Design review: a minibinder against the acetylase RimI

The starting design was a helical minibinder of 68 residues, modelled against ribosomal protein S18 acetylase RimI from Hyphomicrobiales. Every structure described here, like every gain, loss or unchanged result, was computed rather than measured.

Target sequence: MSSLDIREARAEDLEAIIRLHEEDELGSHGDTWTPETKPAYEAAFAAIARSPENVLFVAVDGGEVIGTFQLTFIPNLTGRGALRVKVESVKVKAARRSGGIGAKMMAFAEDYARTRGAAMLELTSNKTRKAAHRFYERLGFSQSHEGFKKKF

Starting binder sequence: STEEIIRRGLPYLEGLDRLSREERVDRIEAFYRFLLDNGVSEEEARSIMKDAGEFFGLPEEFEEAMAR

This is the structural model for those sequences.
């Protein structure tokens, strides 16, 4: 029986992860997996792996990587040292999006963060994904702040 | 809380992509009944179902489940 396994990403997962980002035109940053781009992704993966504050995950079904996300642990002085965890770079294989995999990844992220002392789990969502905002609110998220980005 | 009830009901909505349409609607209906059985008002449960339908990309199937 196939079952969804959520685990830390390994170097051999990297191609599958990048192809998930490549197929999602709406959320893509122009990611693609080629001999020319591969070294940049390998260097980024190594940097993530060296970081004690970052963990990259994959969701695997039947040996196939079908989802991914990254957690960032943010030590903080405010809230009497409340630890914050941010979920970013969430992708689910397009053919599998109606299977509840995104919700299962979020439940895993919440449990993972809680068991490691997090006071808060936070995420950002593309403004064009308004339906996701309402369902996240029902799962206890609050859209309480505004974010600003400046590219260089 | 309603949040906790929704979270406890999410297993009903797992693996829908591997099911026939009729099977998906059956599972979604079971989720709806779970909400009601655990004290969520019908008005709030229907609102939850609409948001979930949009979230899962199955708005018509969630509407159909509520109509049964």
């Amino acid at each position: 029986m196939s079952s969804l396994d959520i685990r830390e990403a390994r170097a051999e997962d990297l191609e599958a992860i990048i192809r998930l980002h490549e197929e999602d035109e709406l959320g893509s940053h122009g990611d693609t997996w080629t001999p020319e781009t591969k070294p940049a992704y390998e260097a980024a993966f190594a940097a993530i792996a060296r970081s004690p504050e970052n963990v990259l995950f994959v969701a695997v079904d039947g040996g196939e990587v079908i989802g991914t996300f990254q957690l960032t642990f943010i030590p903080n002085l405010t809230g009497r040292g409340a630890l914050r965890v941010k979920v970013e770079s969430v992708k689910v294989k397009a053919a599998r999006r109606s299977g509840g995999i995104g919700a299962k990844m979020m439940a895993f992220a919440e449990d993972y963060a809680r068991t490691r002392g997090a006071a808060m789990l936070e995420l950002t969502s593309n403004k064009t994904r308004k339906a996701a905002h309402r369902f996240y609110e029902r799962l206890g998220f609050s859209q309480s702040h505004e974010g600003f980005k400046k590219k260089f | 809380s309603t949040e906790e009830i929704i979270r406890r009901g999410l297993p009903y909505l797992e693996g829908l992509d591997r099911l026939s349409r009729e099977e998906r609607v059956d599972r979604i209906e079971a989720f709806y009944r779970f909400l009601l059985d655990n004290g969520v008002s019908e008005e709030e449960a229907r609102s939850i179902m609409k948001d979930a339908g949009e979230f899962f990309g199955l708005p018509e199937e969630f509407e159909e489940a509520m109509a049964r």

The binder met the target with its first and third helices and the loops following them. On helix 3, A52, F55 and F56 gathered around target F135, while S47, I48, D51 and E54 faced target arginines R134 and R138. Helix 1 laid E3 and I6 against target L139 and R138, and paired R7 with target E110. In the loop after it, binder E14, D17 and R18 formed salt bridges with target K104, R96 and D61, respectively.

1. Changing A to L at position 52, in the binder's third helix, gave a predicted gain. Both side chains rested against target F135. With leucine, binder L10 also reached target A103, while binder F55 and F56 lost contact with target Y136 and F135, respectively. The larger nonpolar side chain probably filled the space beside the aromatic ring more fully. This design became the current lead.

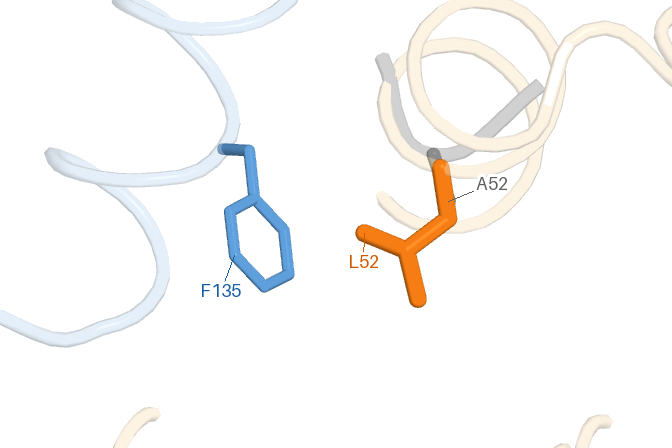
A to L at position 52 beside target F135, with the old side chain in gray, the new one in orange and the target in blue. Only one of the repeated predictions is pictured each time, with dashes for its possible hydrogen bonds; only those that persist from model to model count as bonds in the text.

2. Predicted affinity was higher with E to V at position 14, in the loop after helix 1. Glutamate had both lain against target K104 and formed a salt bridge with it, whereas valine kept only the packing. Lysine has a long hydrocarbon stem, and covering it may have mattered more than pairing with its charged tip. The mutation joined L52 in the current lead.

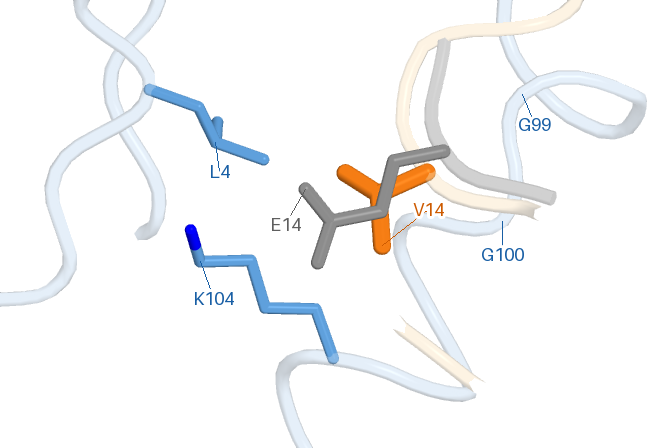
E to V at position 14, with target L4, G99, G100 and K104.

3. The mutation M to V at position 49, in helix 3, was predicted to be neutral. Neither residue made a lasting contact with the target, which probably explains why the shorter, branched side chain made little difference. The current lead kept methionine.

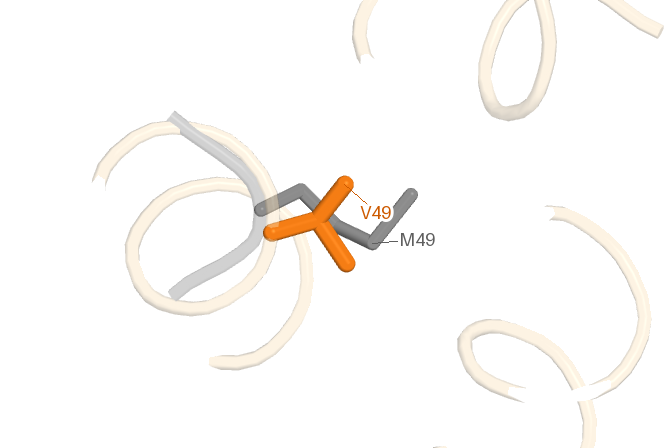
M to V at position 49, with no target residue near enough to draw.

4. With G to L at position 15, predicted affinity was essentially unchanged. This loop residue kept its main-chain hydrogen bond to target G99, and leucine added contact with target S3 and D61. Binder V14, L16 and F56 also picked up contacts, with target L4, G99 and A103, respectively. The extra contacts brought no evident benefit, and glycine stayed.

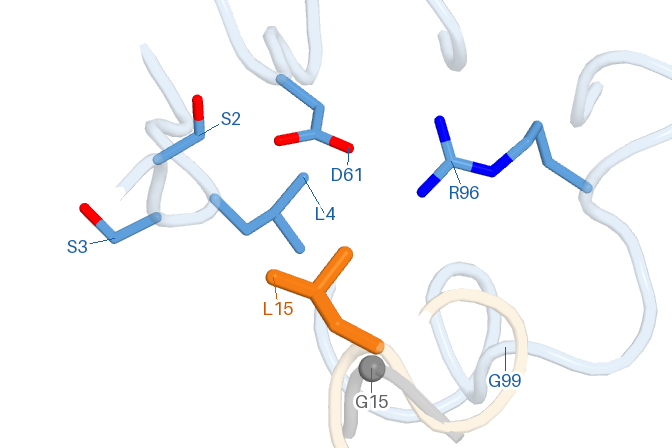
G to L at position 15, with target S2, S3, L4, D61, R96 and G99.

5. A predicted loss followed L to M at position 58, in the loop after helix 3. Both residues leaned on target S98, so the contacts did not explain the result. Methionine is more flexible and may have been costlier to hold in place. Leucine was retained.

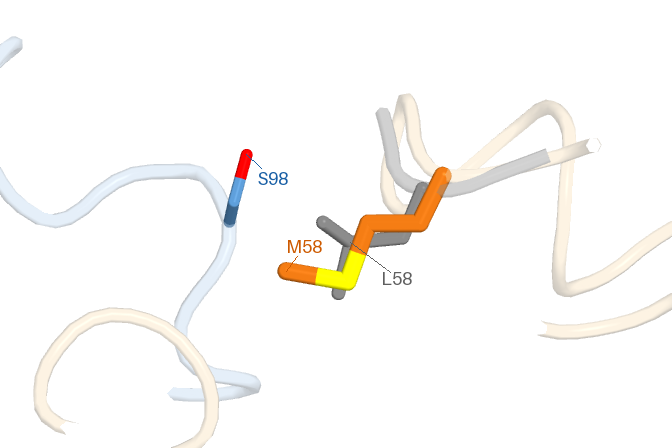
L to M at position 58, beside target S98.

6. Combining E to Q at position 3 with L to A at position 52 made predicted affinity much lower. In helix 1, glutamine touched target L139 and G140 as glutamate had. Alanine still met target F135, and binder F56 returned to that ring, but binder D51 stopped packing against target R138. Undoing the mutation from design 1 probably contributed, although glutamine's share could not be separated. Neither mutation was kept.

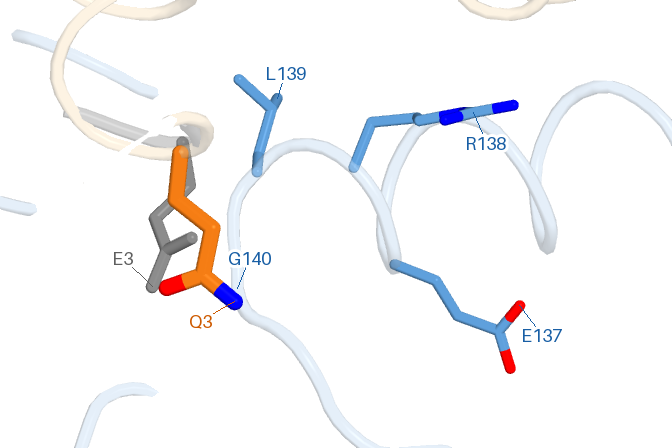
E to Q at position 3, with target E137, R138, L139 and G140.

7. Together, E to Y at position 3 and D to W at position 51 were predicted to be strongly deleterious. The binder could no longer be placed reliably on the target, so its new contacts were unknown. D51 had formed salt bridges from helix 3 to target R134 and R138, which a bulky, uncharged tryptophan cannot do. That was a plausible cause, though tyrosine may also have contributed. The current lead stood.

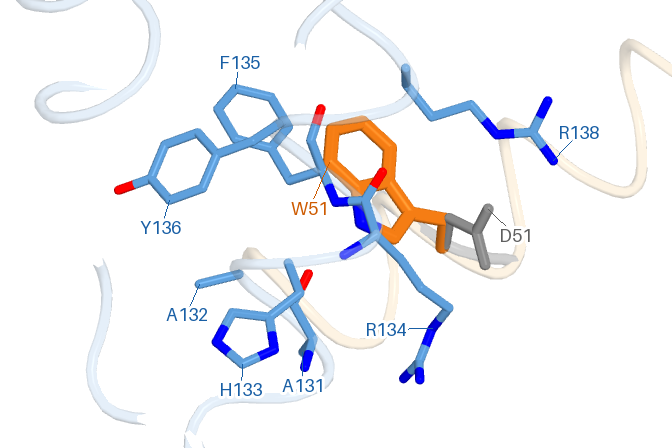
D to W at position 51, overlaid on the earlier design's pose, with nearby target residues including R134, F135 and R138.

8. Predicted affinity was lower for V to E at position 14 paired with V to I at position 25. Glutamate regained its salt bridge to target K104, while binder R7 lost one to target D111 and binder R18 stopped resting on target R96. Position 25, in helix 2, had no persistent target contact either way. Reversing design 2 seemed enough to account for the loss, and both valines stayed.

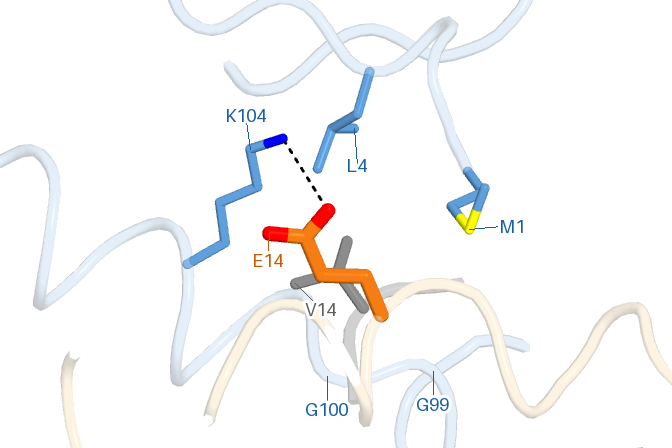
V to E at position 14, with target M1, L4, G99, G100 and K104.

9. The mutation L to S at position 58 brought a predicted loss. Leucine had rested against target S98, whereas the small, polar serine held no stable target contact. Taken with design 5, this suggested that both the reach and the branched shape of leucine were useful. The current lead was unchanged.

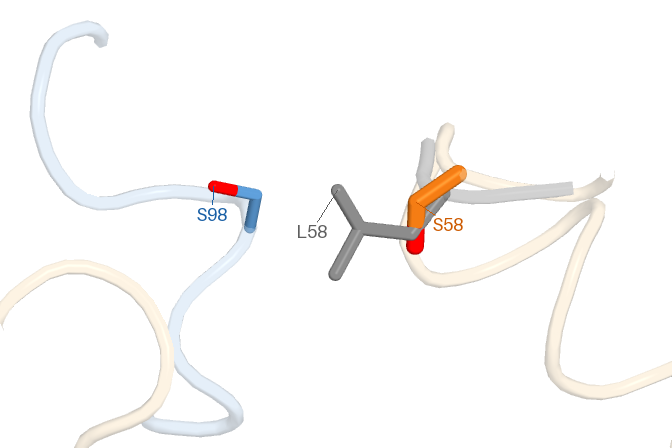
L to S at position 58, beside target S98.

10. Two mutations in helix 3, S to M at position 47 and I to M at position 48, produced a large predicted loss. Serine's hydrogen bond to target R138 gave way to a glancing contact. Binder M48 still lay against that arginine, but binder D51 no longer did, and binder F55 gained contact with target A131. A poorer fit around R138 was the likely cause, though neither mutation could be blamed alone. Both were dropped.

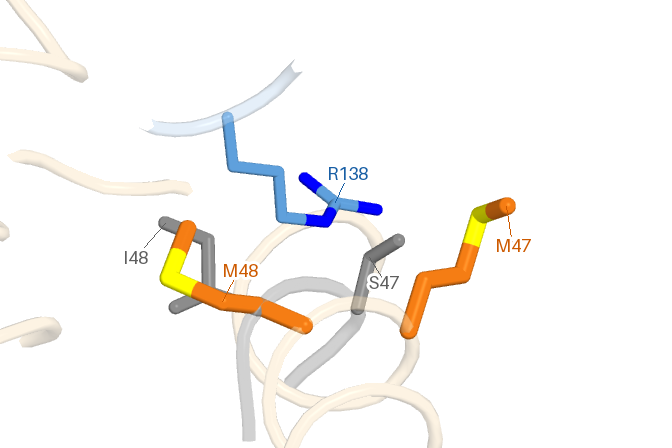
S to M at position 47 and I to M at position 48, beside target R138.

11. The pairing of E to Q at position 3 with E to D at position 54 was predicted to be beneficial. Binder Q3 stayed against target L139 and G140, and D54, in helix 3, preserved the salt bridge to target R134. The contacts thus offered no explanation. Removing a charge or shortening the acidic side chain may have helped, but neither was tested alone. Both were carried into the current lead, alongside V14 and L52.

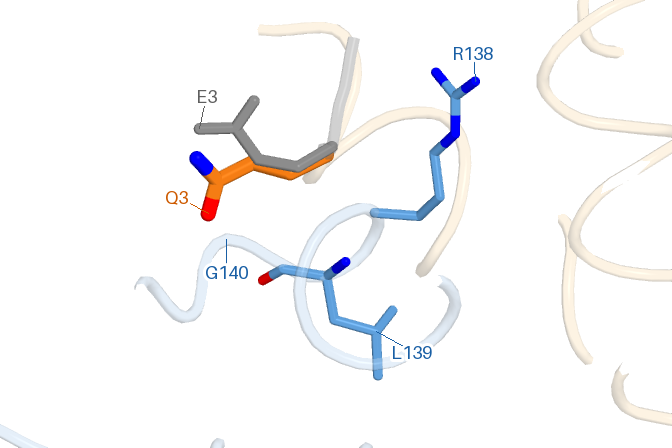
E to Q at position 3, with target R138, L139 and G140.

12. Predicted affinity was far lower after I to W at position 48. Tryptophan contacted target R138 as isoleucine had, but the contacts of helix 1 changed. Binder I6 lost target R138, binder Q3 traded target G140 for a hydrogen bond to the R138 backbone, and binder R7 packed against target A107 instead of E110. The large ring may have crowded that helix. Isoleucine was kept.

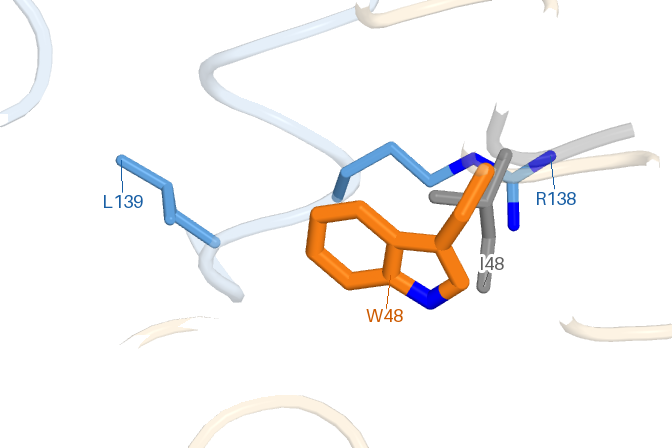
I to W at position 48, with target R138 and L139.

13. A large predicted loss came with D to G at position 17. Aspartate had lain against target R96 and G99 and formed a salt bridge with the arginine. Glycine only grazed target S98 and G99, and neighbouring binder R18 lost its packing against R96. The missing charge pair and a looser loop were both plausible causes. Aspartate stayed.

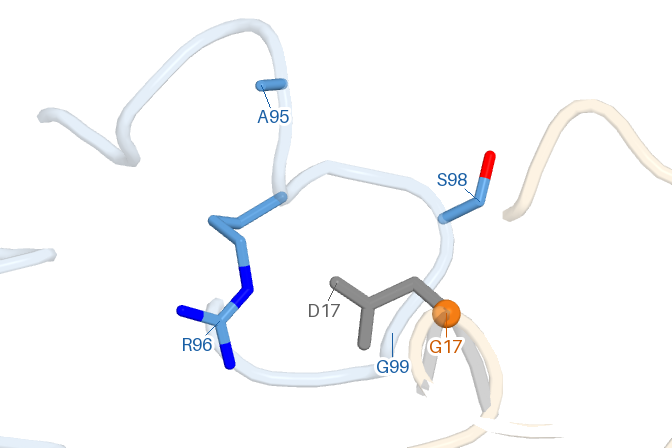
D to G at position 17, with target A95, R96, S98 and G99.

14. Changing Q to F at position 3 left predicted affinity about level. The ring kept the contacts with target L139 and G140 and added target R138, which binder L52 now also touched. The site appeared to have room for an aromatic group without rewarding it, and the current lead retained glutamine.

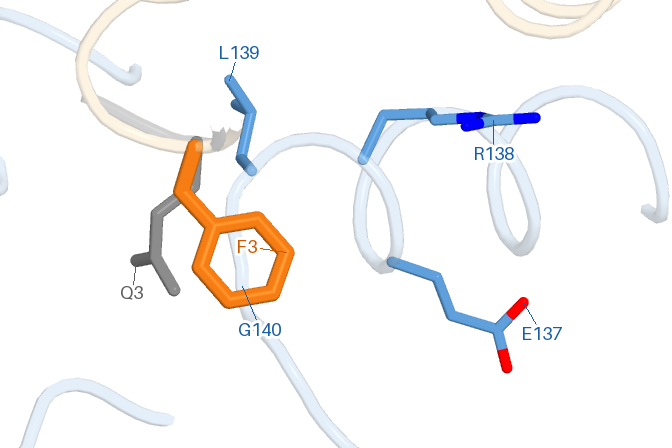
Q to F at position 3, with target E137, R138, L139 and G140.

15. The design with R to L at position 18 and F to I at position 55 showed a large predicted loss. No dependable arrangement of the complex emerged. In the current lead, binder R18 had paired with target D61 and leaned on target R96, while binder F55 had covered target A132 and F135. Losing the charge, the aromatic ring or both could have been responsible. Neither mutation went forward.

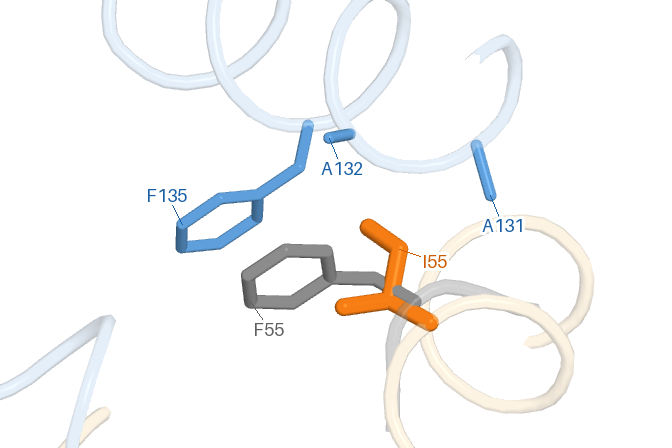
F to I at position 55, with target A131, A132 and F135.

16. Introducing V to E at position 14 with L to Y at position 58 was predicted to be deleterious. Glutamate again bridged to target K104, and tyrosine took leucine's place against target S98. Binder D17 shifted its packing from target R96 to S98. The result fitted the earlier preference for valine over glutamate, leaving tyrosine's own effect uncertain. Both were set aside.

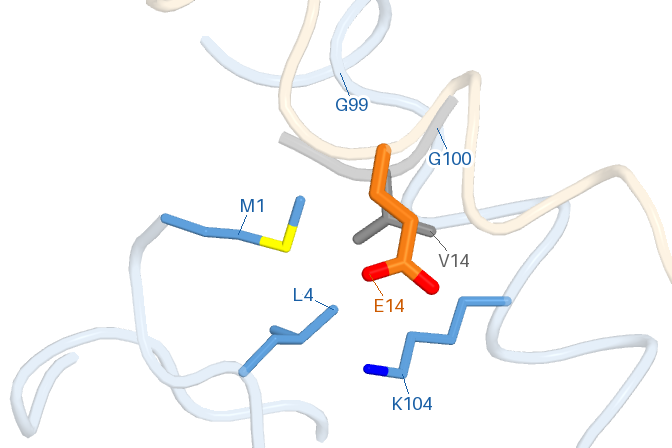
V to E at position 14, among target M1, L4, G99, G100 and K104.

17. On its own, V to D at position 14 lowered predicted affinity. Aspartate kept contact with target K104 and added a salt bridge, while binder R7 gained a hydrogen bond to the backbone of target A107 and moved away from target R114. These changes looked favorable, but as with glutamate, stripping water from an acid may have cost more than the charge pair returned. Valine remained.

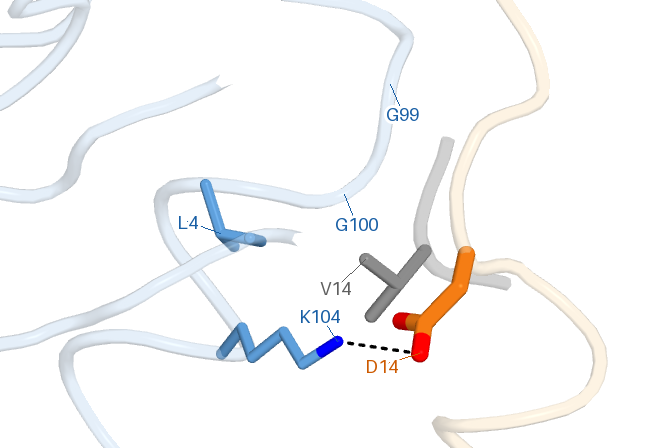
V to D at position 14, with target L4, G99, G100 and K104.

18. Predicted affinity was much lower when V to S at position 14 accompanied S to A at position 47. Binder S14 lost target K104 and only brushed target S2 and G99. Alanine lacked the hydroxyl to hydrogen bond with target R138 and scarcely reached it. Either loss could have mattered, and the current lead took neither mutation.

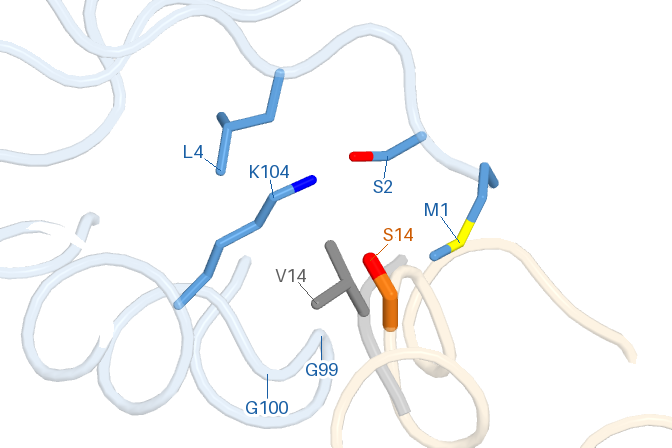
V to S at position 14, with target M1, S2, L4, G99, G100 and K104.

19. In helix 2, F to H at position 34 was predicted to be neutral. Neither ring engaged the target consistently, which probably made the more polar side chain tolerable. The mutation was not carried forward.

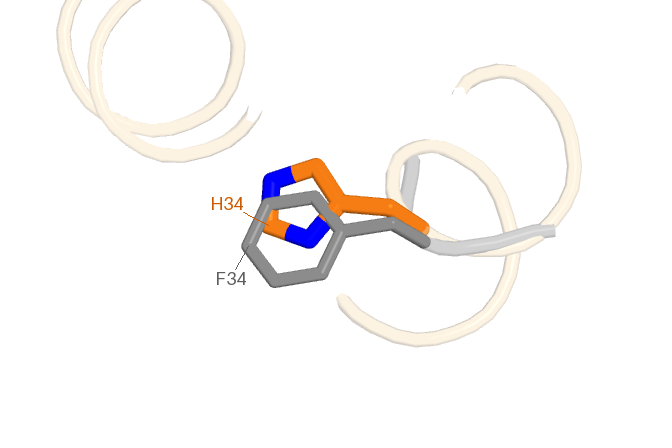
F to H at position 34, with no target residue near enough to draw.

The best design overall was design 11, with a confidently modelled interface and much higher predicted affinity than the start. It carried E to Q at position 3, E to V at position 14, A to L at position 52 and E to D at position 54.

Final binder sequence: STQEIIRRGLPYLVGLDRLSREERVDRIEAFYRFLLDNGVSEEEARSIMKDLGDFFGLPEEFEEAMAR

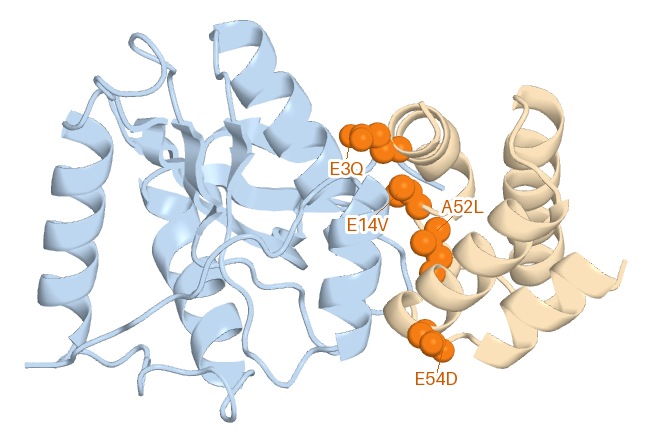
The final complex, with the target in pale blue, the binder in pale orange and the side chains that differ from the start as orange spheres.

Against this target, the predictions favored nonpolar packing bordered by charge pairs. Target F135 was better served by leucine than alanine at binder position 52, with F55 alongside. At target K104, they favored valine at position 14 over either acid, despite the salt bridges the acids made. Leucine at position 58 suited target S98 better than methionine or serine did.

Around the target's arginines, the predictions favored keeping binder D17 against R96, and acids at positions 51 and 54, a hydroxyl at 47 and isoleucine at 48 around R134 and R138. Binder R18 supplied the partner for target D61. Support for binder R18, S47, D51, D54 and F55 was less direct, because they were changed only in paired mutations, and the helix 1 contacts made by I6, R7 and L10 were never tested by mutation.

Binder positions 3, 15, 34 and 49 tolerated the single mutations tried. The changes most clearly disfavored by the predictions were tryptophan at position 48 and glycine at position 17, and a new salt bridge or extra contact was no assurance of a predicted gain.